The target was small ribosomal subunit protein eS24 from Nitrososphaerota, possibly one domain of it: MLLADLSIVSEFYNKLFRRRDVRMLVDYDGATPKKAELLRLIAEYLKVSEDRIAIVKVENLFGQHRLSVHCHVYDTVEDLKKYERKYVLRRQGVEVSGKAGQALGKVQA

The starting binder was a nanobody: EVQLVESGGGVVQPGGSLRLSCVASRIDFSSSRFAWYRQTPGNQRDWLATIRSDGSAKYADSVKGRFTVSRDNAKNTVYLQMNSLRPEDTALYYCRDSPRGYWGQGTLVTVSS

Predicted complex (target, then binder):
């Protein structure tokens, strides 16, 4: 069961990395949303594609069914892959491959 | 600002019943979603039940069949009917306005012989 309400605490645009740095609160009932569920909820809330979002940090605030979420929303998928830390992308299941492999398509489908 | 006041807690024997109330003020009650939680010493608050504005309800597996959440929009009140109480149901019970993250102060339920 996924009863969750999102709100933005703050955000600013980071010109250096061409992204929005967004801090959000998630108030949920029942089970703690998993990262894949959070990604989907954030994308729907912000009206952007999931592949432009990196979830950087998730904290459970005081164990009170509220999460503090810090995420990066890049201008493009290319910017996300270029600027985001590889371990963050790997945690989300984003394929991080060499330029040649990516440019030539599904070398390793 | 939203205020939530729980009441109806007390001491009850195993197998007994108790009805908790949560009165909400300064809120558009009929449009909001409310939940009941409980907390034992040393543990996080556990979700028990949620009731939506249309009256539909969802329950944690641990209480399904024993607890019933309901609402009375005319009285701005949410109820938790607790039946077949067990010693492990002993806890501080909280009402929550879930979309806004507001909590009541809690009402204590003790189940002991």

The site centred on the target's strands, where acidic Asp5, Asp27 and Asp29 lay alongside Leu3, Tyr28 and His65, and extended to a helical stretch from Phe62 to Gln64. The nanobody met it with both its framework and its three binding loops, CDR1 to CDR3. Numbering here is sequential along each chain and follows no antibody scheme.

All structures and changes in binding were computed, with nothing measured in the lab. Each variant was made from and compared with the reference, the best design up to that point.

## Variant 1: R96L

Arg96 in CDR3 formed salt bridges with target Asp27 and Asp29 and hydrogen bonds to the backbone of Tyr28 and His65. With leucine there, predicted binding was greatly reduced, and the model found no reliable pose. Leucine can supply neither charge nor side-chain hydrogen bonds, which probably left those groups without a partner.

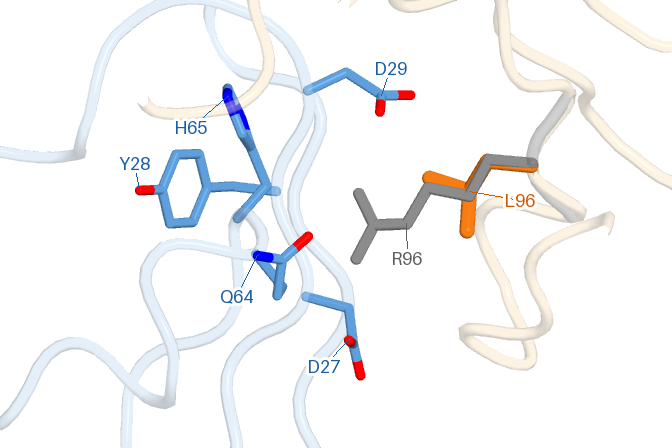
R96L overlaid on the reference pose near Asp27, Tyr28, Asp29 and His65, with the old side chain gray, the new one orange and target residues blue. Only one of the repeated predictions is pictured each time, with dashes for its possible hydrogen bonds; a bond that most other predictions lack is treated as absent in the text.

## Variant 2: R52Y/P99D

Arg52 in CDR2 grazed target Leu3, while Pro99 in CDR3 rested against target Asp5. The pair underperformed badly in silico, leaving the binder's placement uncertain. Repulsion between the new aspartate and Asp5 was a plausible cause, though neither substitution was tested alone.

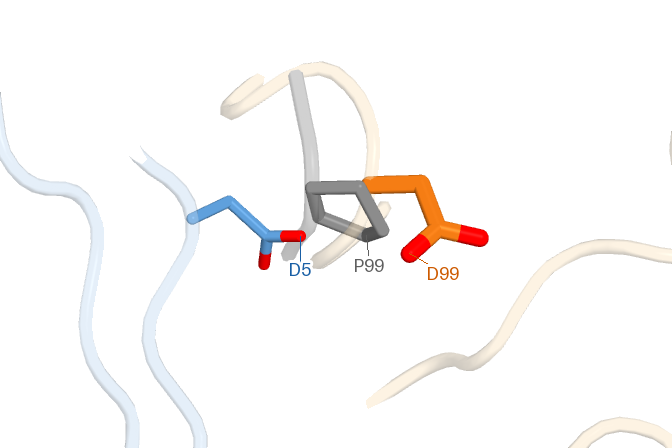
P99D overlaid on the reference pose beside target Asp5.

## Variant 3: A35N

Ala35 in CDR1 made only glancing contact with target Asp29. Asparagine made the nanobody much less likely to bind, by the model, and no dependable pose emerged. The larger side chain may have crowded the polar contacts around Asp29.

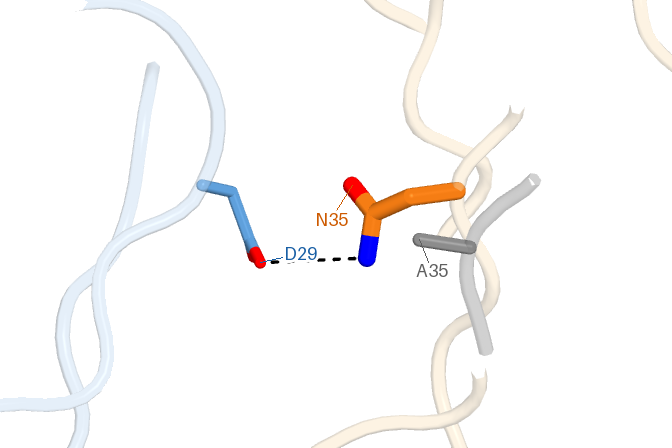
A35N beside target Asp29.

## Variant 4: A35P

The same alanine at the edge of target Asp29 became proline. Predicted binding was essentially unchanged, so alanine stayed. Pro35 packed against Asp29, and binder Arg33 traded its contact with target Leu3 for Ala4 and Asp27, while binder Tyr37 lost hydrogen bonds to target Tyr28 and Asp29. Gains and losses may have cancelled out.

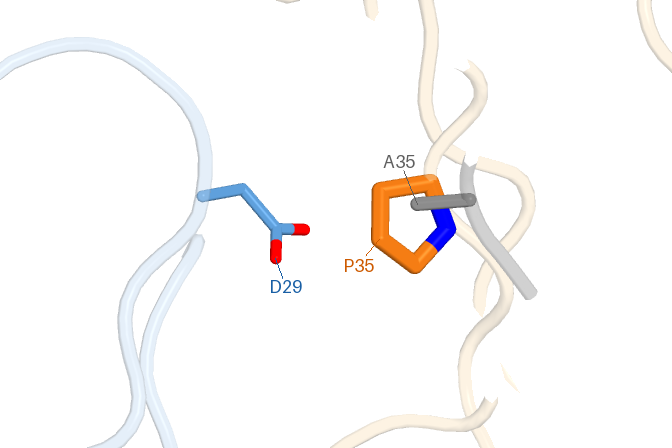
A35P beside target Asp29.

## Variant 5: T50R/S98E

Thr50 in CDR2 and Ser98 in CDR3 both hydrogen-bonded to target Asp29, and Thr50 also lay against target Leu3. The modelled interface deteriorated sharply, with no convincing pose. Arginine may have been too bulky, or glutamate may have repelled Asp29; their effects could not be separated.

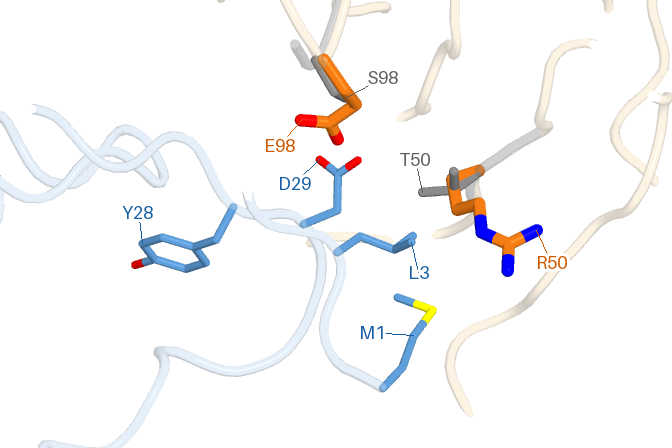
T50R/S98E overlaid on the reference pose near target Met1, Leu3, Tyr28 and Asp29.

## Variant 6: R96K/G101N

In CDR3, Arg96 bridged target Asp27 and Asp29, and Gly101 brushed target Asp27 and Arg66. This variant underperformed in silico and could not be placed with confidence. Lysine keeps the charge but lacks arginine's broad array of hydrogen-bond donors, although the asparagine could equally have been responsible.

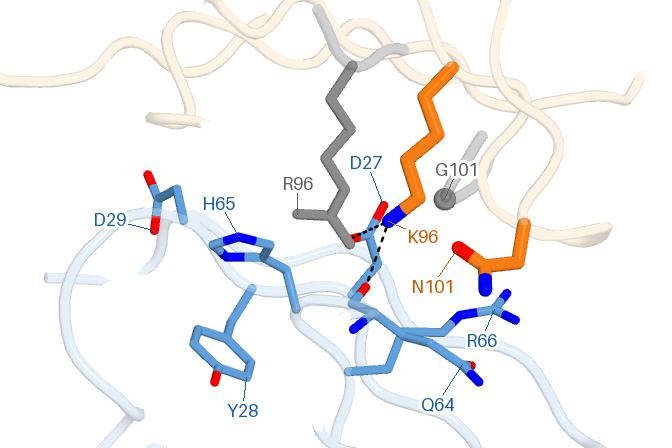
R96K/G101N near target Asp27, Asp29, His65 and Arg66.

## Variant 7: G101R

Binder Gly101, just within reach of target Asp27 and Arg66, was changed on its own. Predicted binding fell steeply, and no trustworthy pose remained. Arginine may have lacked room or been repelled by Arg66, or the loop may have needed glycine's flexibility.

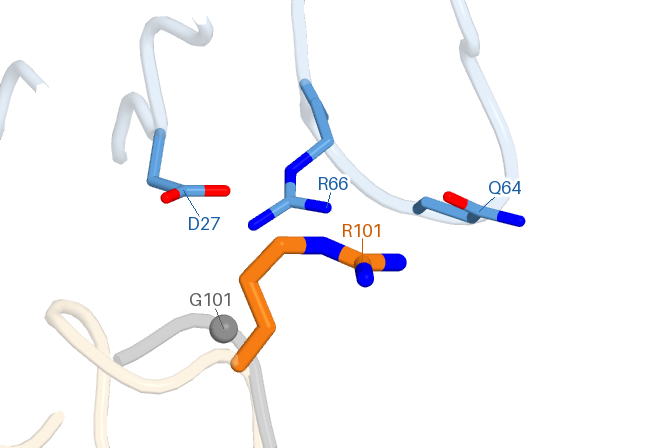
G101R near target Asp27, Gln64 and Arg66.

## Variant 8: A35Q/R52Y

Binder Ala35 and Arg52 lightly touched target Asp29 and Leu3, respectively. By the model, replacing both made binding far less likely, with no settled pose. Crowding by glutamine would echo A35N, but a cost from the tyrosine could not be excluded.

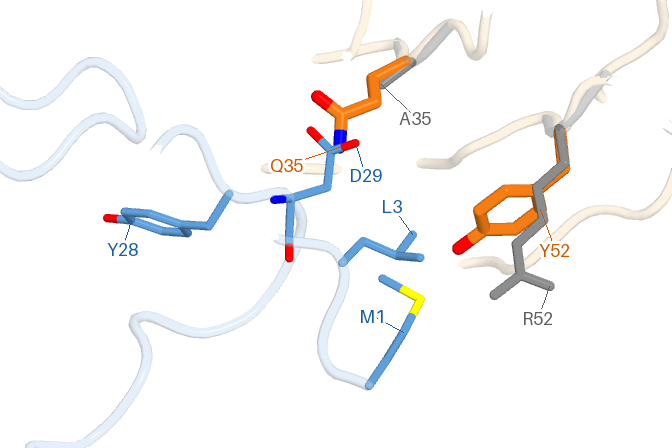
A35Q/R52Y overlaid on the reference pose near target Met1, Leu3, Tyr28 and Asp29.

## Variant 9: A35V

Valine replaced binder Ala35, which skimmed target Asp29. The modelled interface deteriorated severely, and the pose became unreliable. Shape seemed to matter here: alanine's methyl group and proline's tied-back ring were tolerated, whereas branched or longer side chains probably intruded on their neighbours.

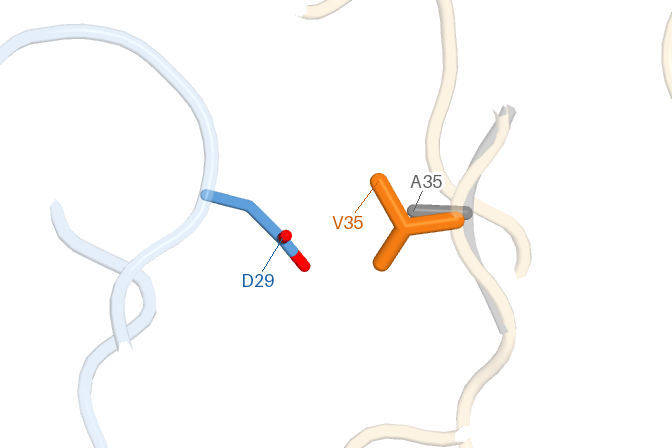
A35V overlaid on the reference pose beside target Asp29.

## Variant 10: R52L

Arg52 in CDR2, in marginal contact with target Leu3, became leucine. The variant outperformed the starting design in silico and became the reference. Leu52 still only grazed Leu3, so the contacts did not explain the gain, though a modest nonpolar side chain may suit that neighbour.

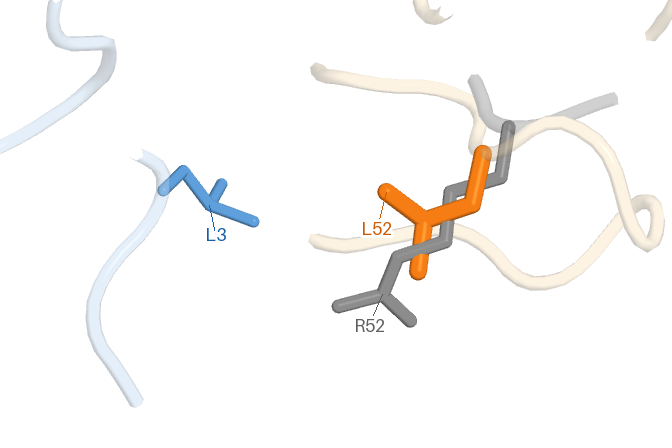
R52L beside target Leu3.

## Variant 11: R33Q/G101S

Arg33 in CDR1 packed against target Leu3 and formed salt bridges with Asp5 and Asp29, while binder Gly101 skirted target Asp27 and Arg66. Predicted binding was heavily reduced, and no clear pose was found. Losing a positive charge between two aspartates was a likely cause, though serine may have contributed.

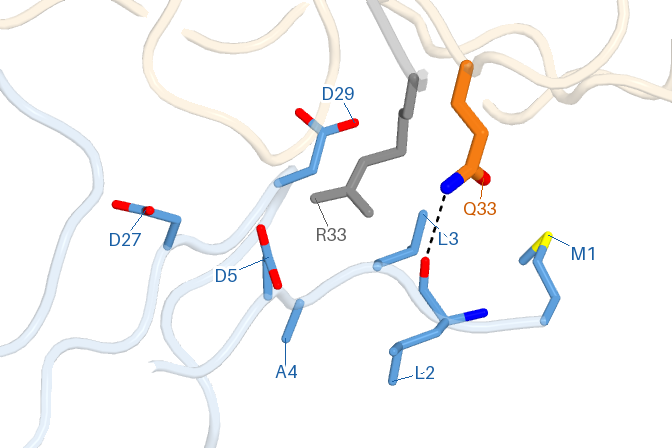
R33Q near target Leu3, Asp5, Asp27 and Asp29.

## Variant 12: S56T

Ser56 in CDR2 had no consistent contact with the target. Threonine performed about the same in silico and was not kept. It made no lasting contact either, which probably explained why its extra methyl group mattered little.

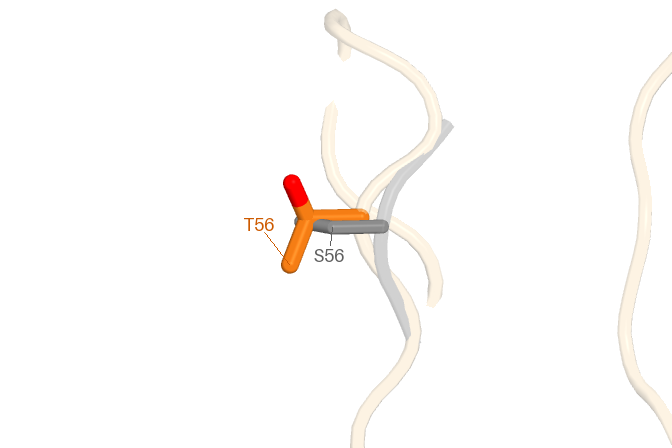
S56T, with no target residue close enough to draw.

## Variant 13: S31A

Ser31 in CDR1 also lacked a stable target contact. Alanine left predicted binding about level, and the reference stood. Ala31 likewise found no partner, and a new hydrogen bond from binder Lys58 to the backbone of target Met1 brought no evident benefit.

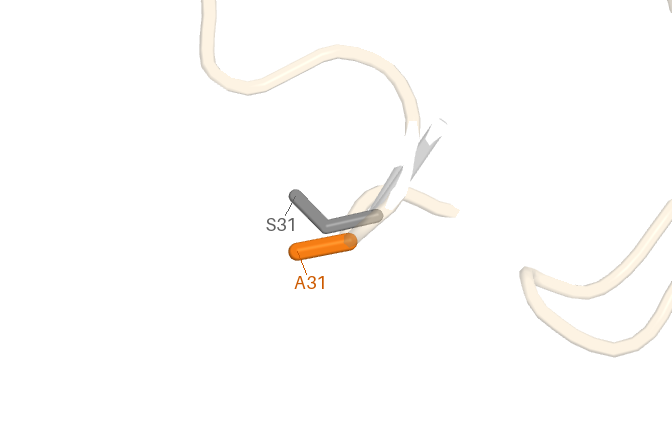
S31A, with no target residue within drawing range.

## Variant 14: P99T

Pro99 in CDR3 sat against target Asp5. With threonine, the modelled interface improved, and the substitution joined R52L in the reference. Thr99 kept that packing, while binder Arg33 gained contact with target Ala4 and a hydrogen bond to the backbone of Asp27. Removing proline's constraint may have let the neighbouring loops settle more snugly.

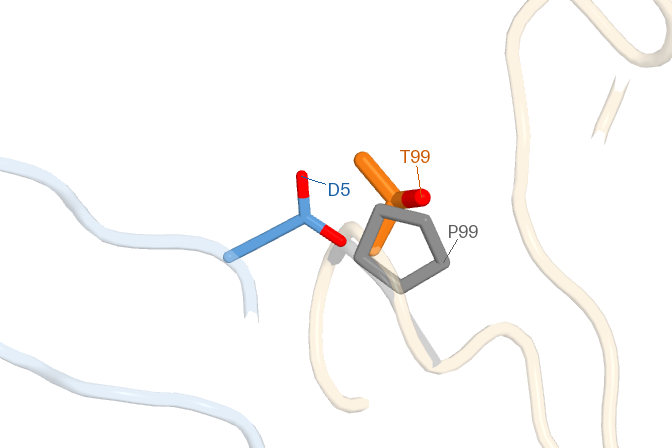
P99T beside target Asp5.

## Variant 15: S32T/S53P

Neither Ser32 in CDR1 nor Ser53 in CDR2 steadily touched the target. The double variant was more likely to bind, by the model, and became the reference. The new residues made no steady contacts either, leaving the gain unexplained, although one or both may have stiffened a loop in a useful shape.

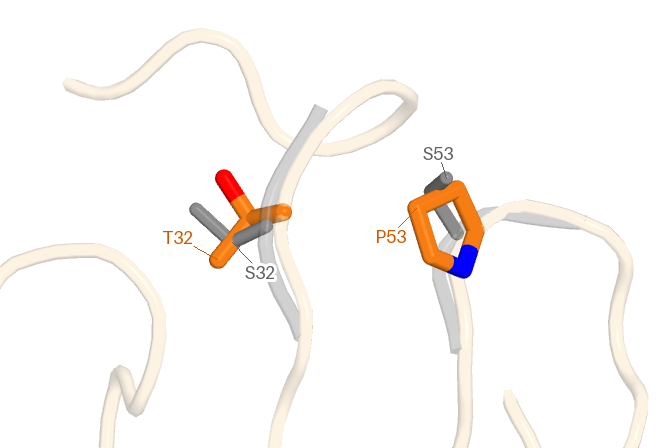
S32T/S53P, with no target residue near enough to show.

## Variant 16: R33H/T99Y

Binder Arg33 now engaged target Leu3, Ala4, Asp5, Asp27 and Asp29, and binder Thr99 leaned on Asp5. The variant underperformed by a wide margin in silico, without a credible pose. Histidine, shorter and mostly neutral, probably could not maintain the salt bridges, and tyrosine's bulk may also have interfered.

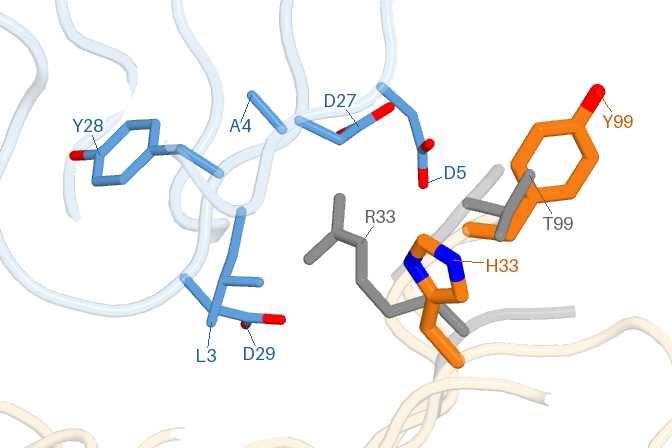
R33H/T99Y near target Leu3, Ala4, Asp5, Asp27 and Asp29.

## Variant 17: R33K

Lysine replaced binder Arg33, which spanned target Asp5 and Asp29. Predicted binding was sharply reduced. Lys33 kept the Asp5 salt bridge but lost the one to Asp29, the packing against Leu3 and Ala4, and the bond to the Asp27 backbone; binder Thr99 also lost its Asp5 packing. Charge alone apparently could not replace arginine's reach and flat guanidinium group.

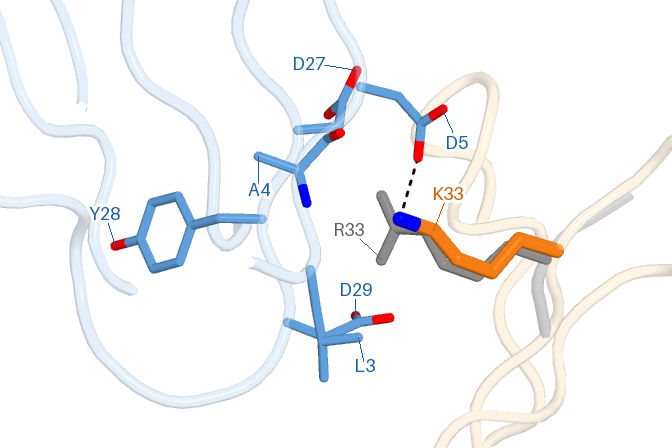
R33K near target Leu3, Ala4, Asp5, Asp27 and Asp29.

## Variant 18: R33A

Binder Arg33, with its salt bridges, packing and hydrogen bond to the target backbone, was trimmed to alanine. The modelled interface deteriorated drastically, leaving no reliable pose. A methyl group presumably could not stand in for those interactions.

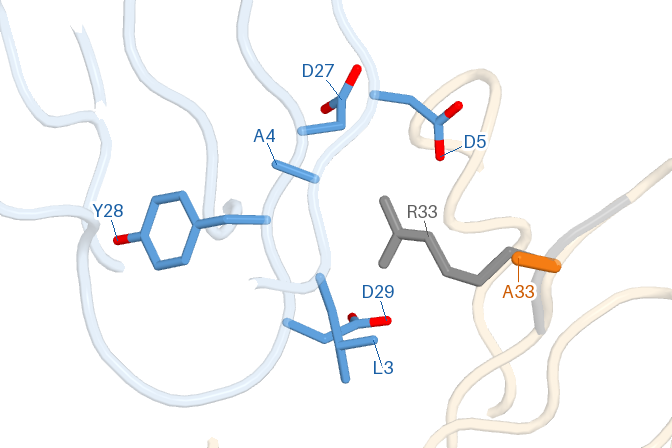
R33A overlaid on the reference pose near target Leu3, Ala4, Asp5, Asp27 and Asp29.

## The design and its lessons

The best design carried S32T/R52L/S53P/P99T: EVQLVESGGGVVQPGGSLRLSCVASRIDFSSTRFAWYRQTPGNQRDWLATILPDGSAKYADSVKGRFTVSRDNAKNTVYLQMNSLRPEDTALYYCRDSTRGYWGQGTLVTVSS

Its predicted binding was greatly improved over the start, although confidence in the modelled interface was only moderate.

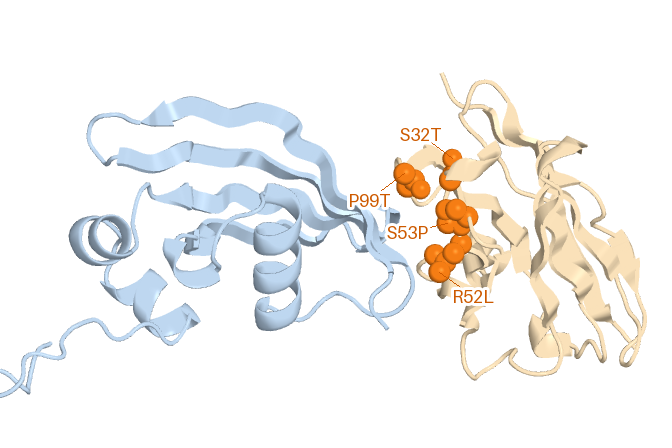
The final complex, with the target pale blue, the binder pale orange and side chains that differ from the start as orange spheres.

The predictions favored arginine at binder positions 33 and 96, the first pairing with target Asp5 and Asp29 and the second with Asp27 and Asp29. Asp29 was the hub, also accepting hydrogen bonds from binder Tyr37, Thr50 and Ser98. Framework Trp47 covered target Asp29 and Gly30, while Gln44, Arg45 and Trp103 met the target stretch from Phe62 to His65, though no framework position was varied.

Around that core, the model preferred leucine at binder position 52, threonine at 99, and Thr32 with Pro53 as a pair. It favored keeping position 35 compact, as alanine or proline, and leaving glycine at 101. The predictions argued against replacing either central arginine, even with lysine at 33, and against branched or longer side chains at 35. More tentatively, since the evidence came from paired substitutions, they discouraged bulk at 50 or 99 and acidic residues at 98 or 99, next to the target's own aspartates.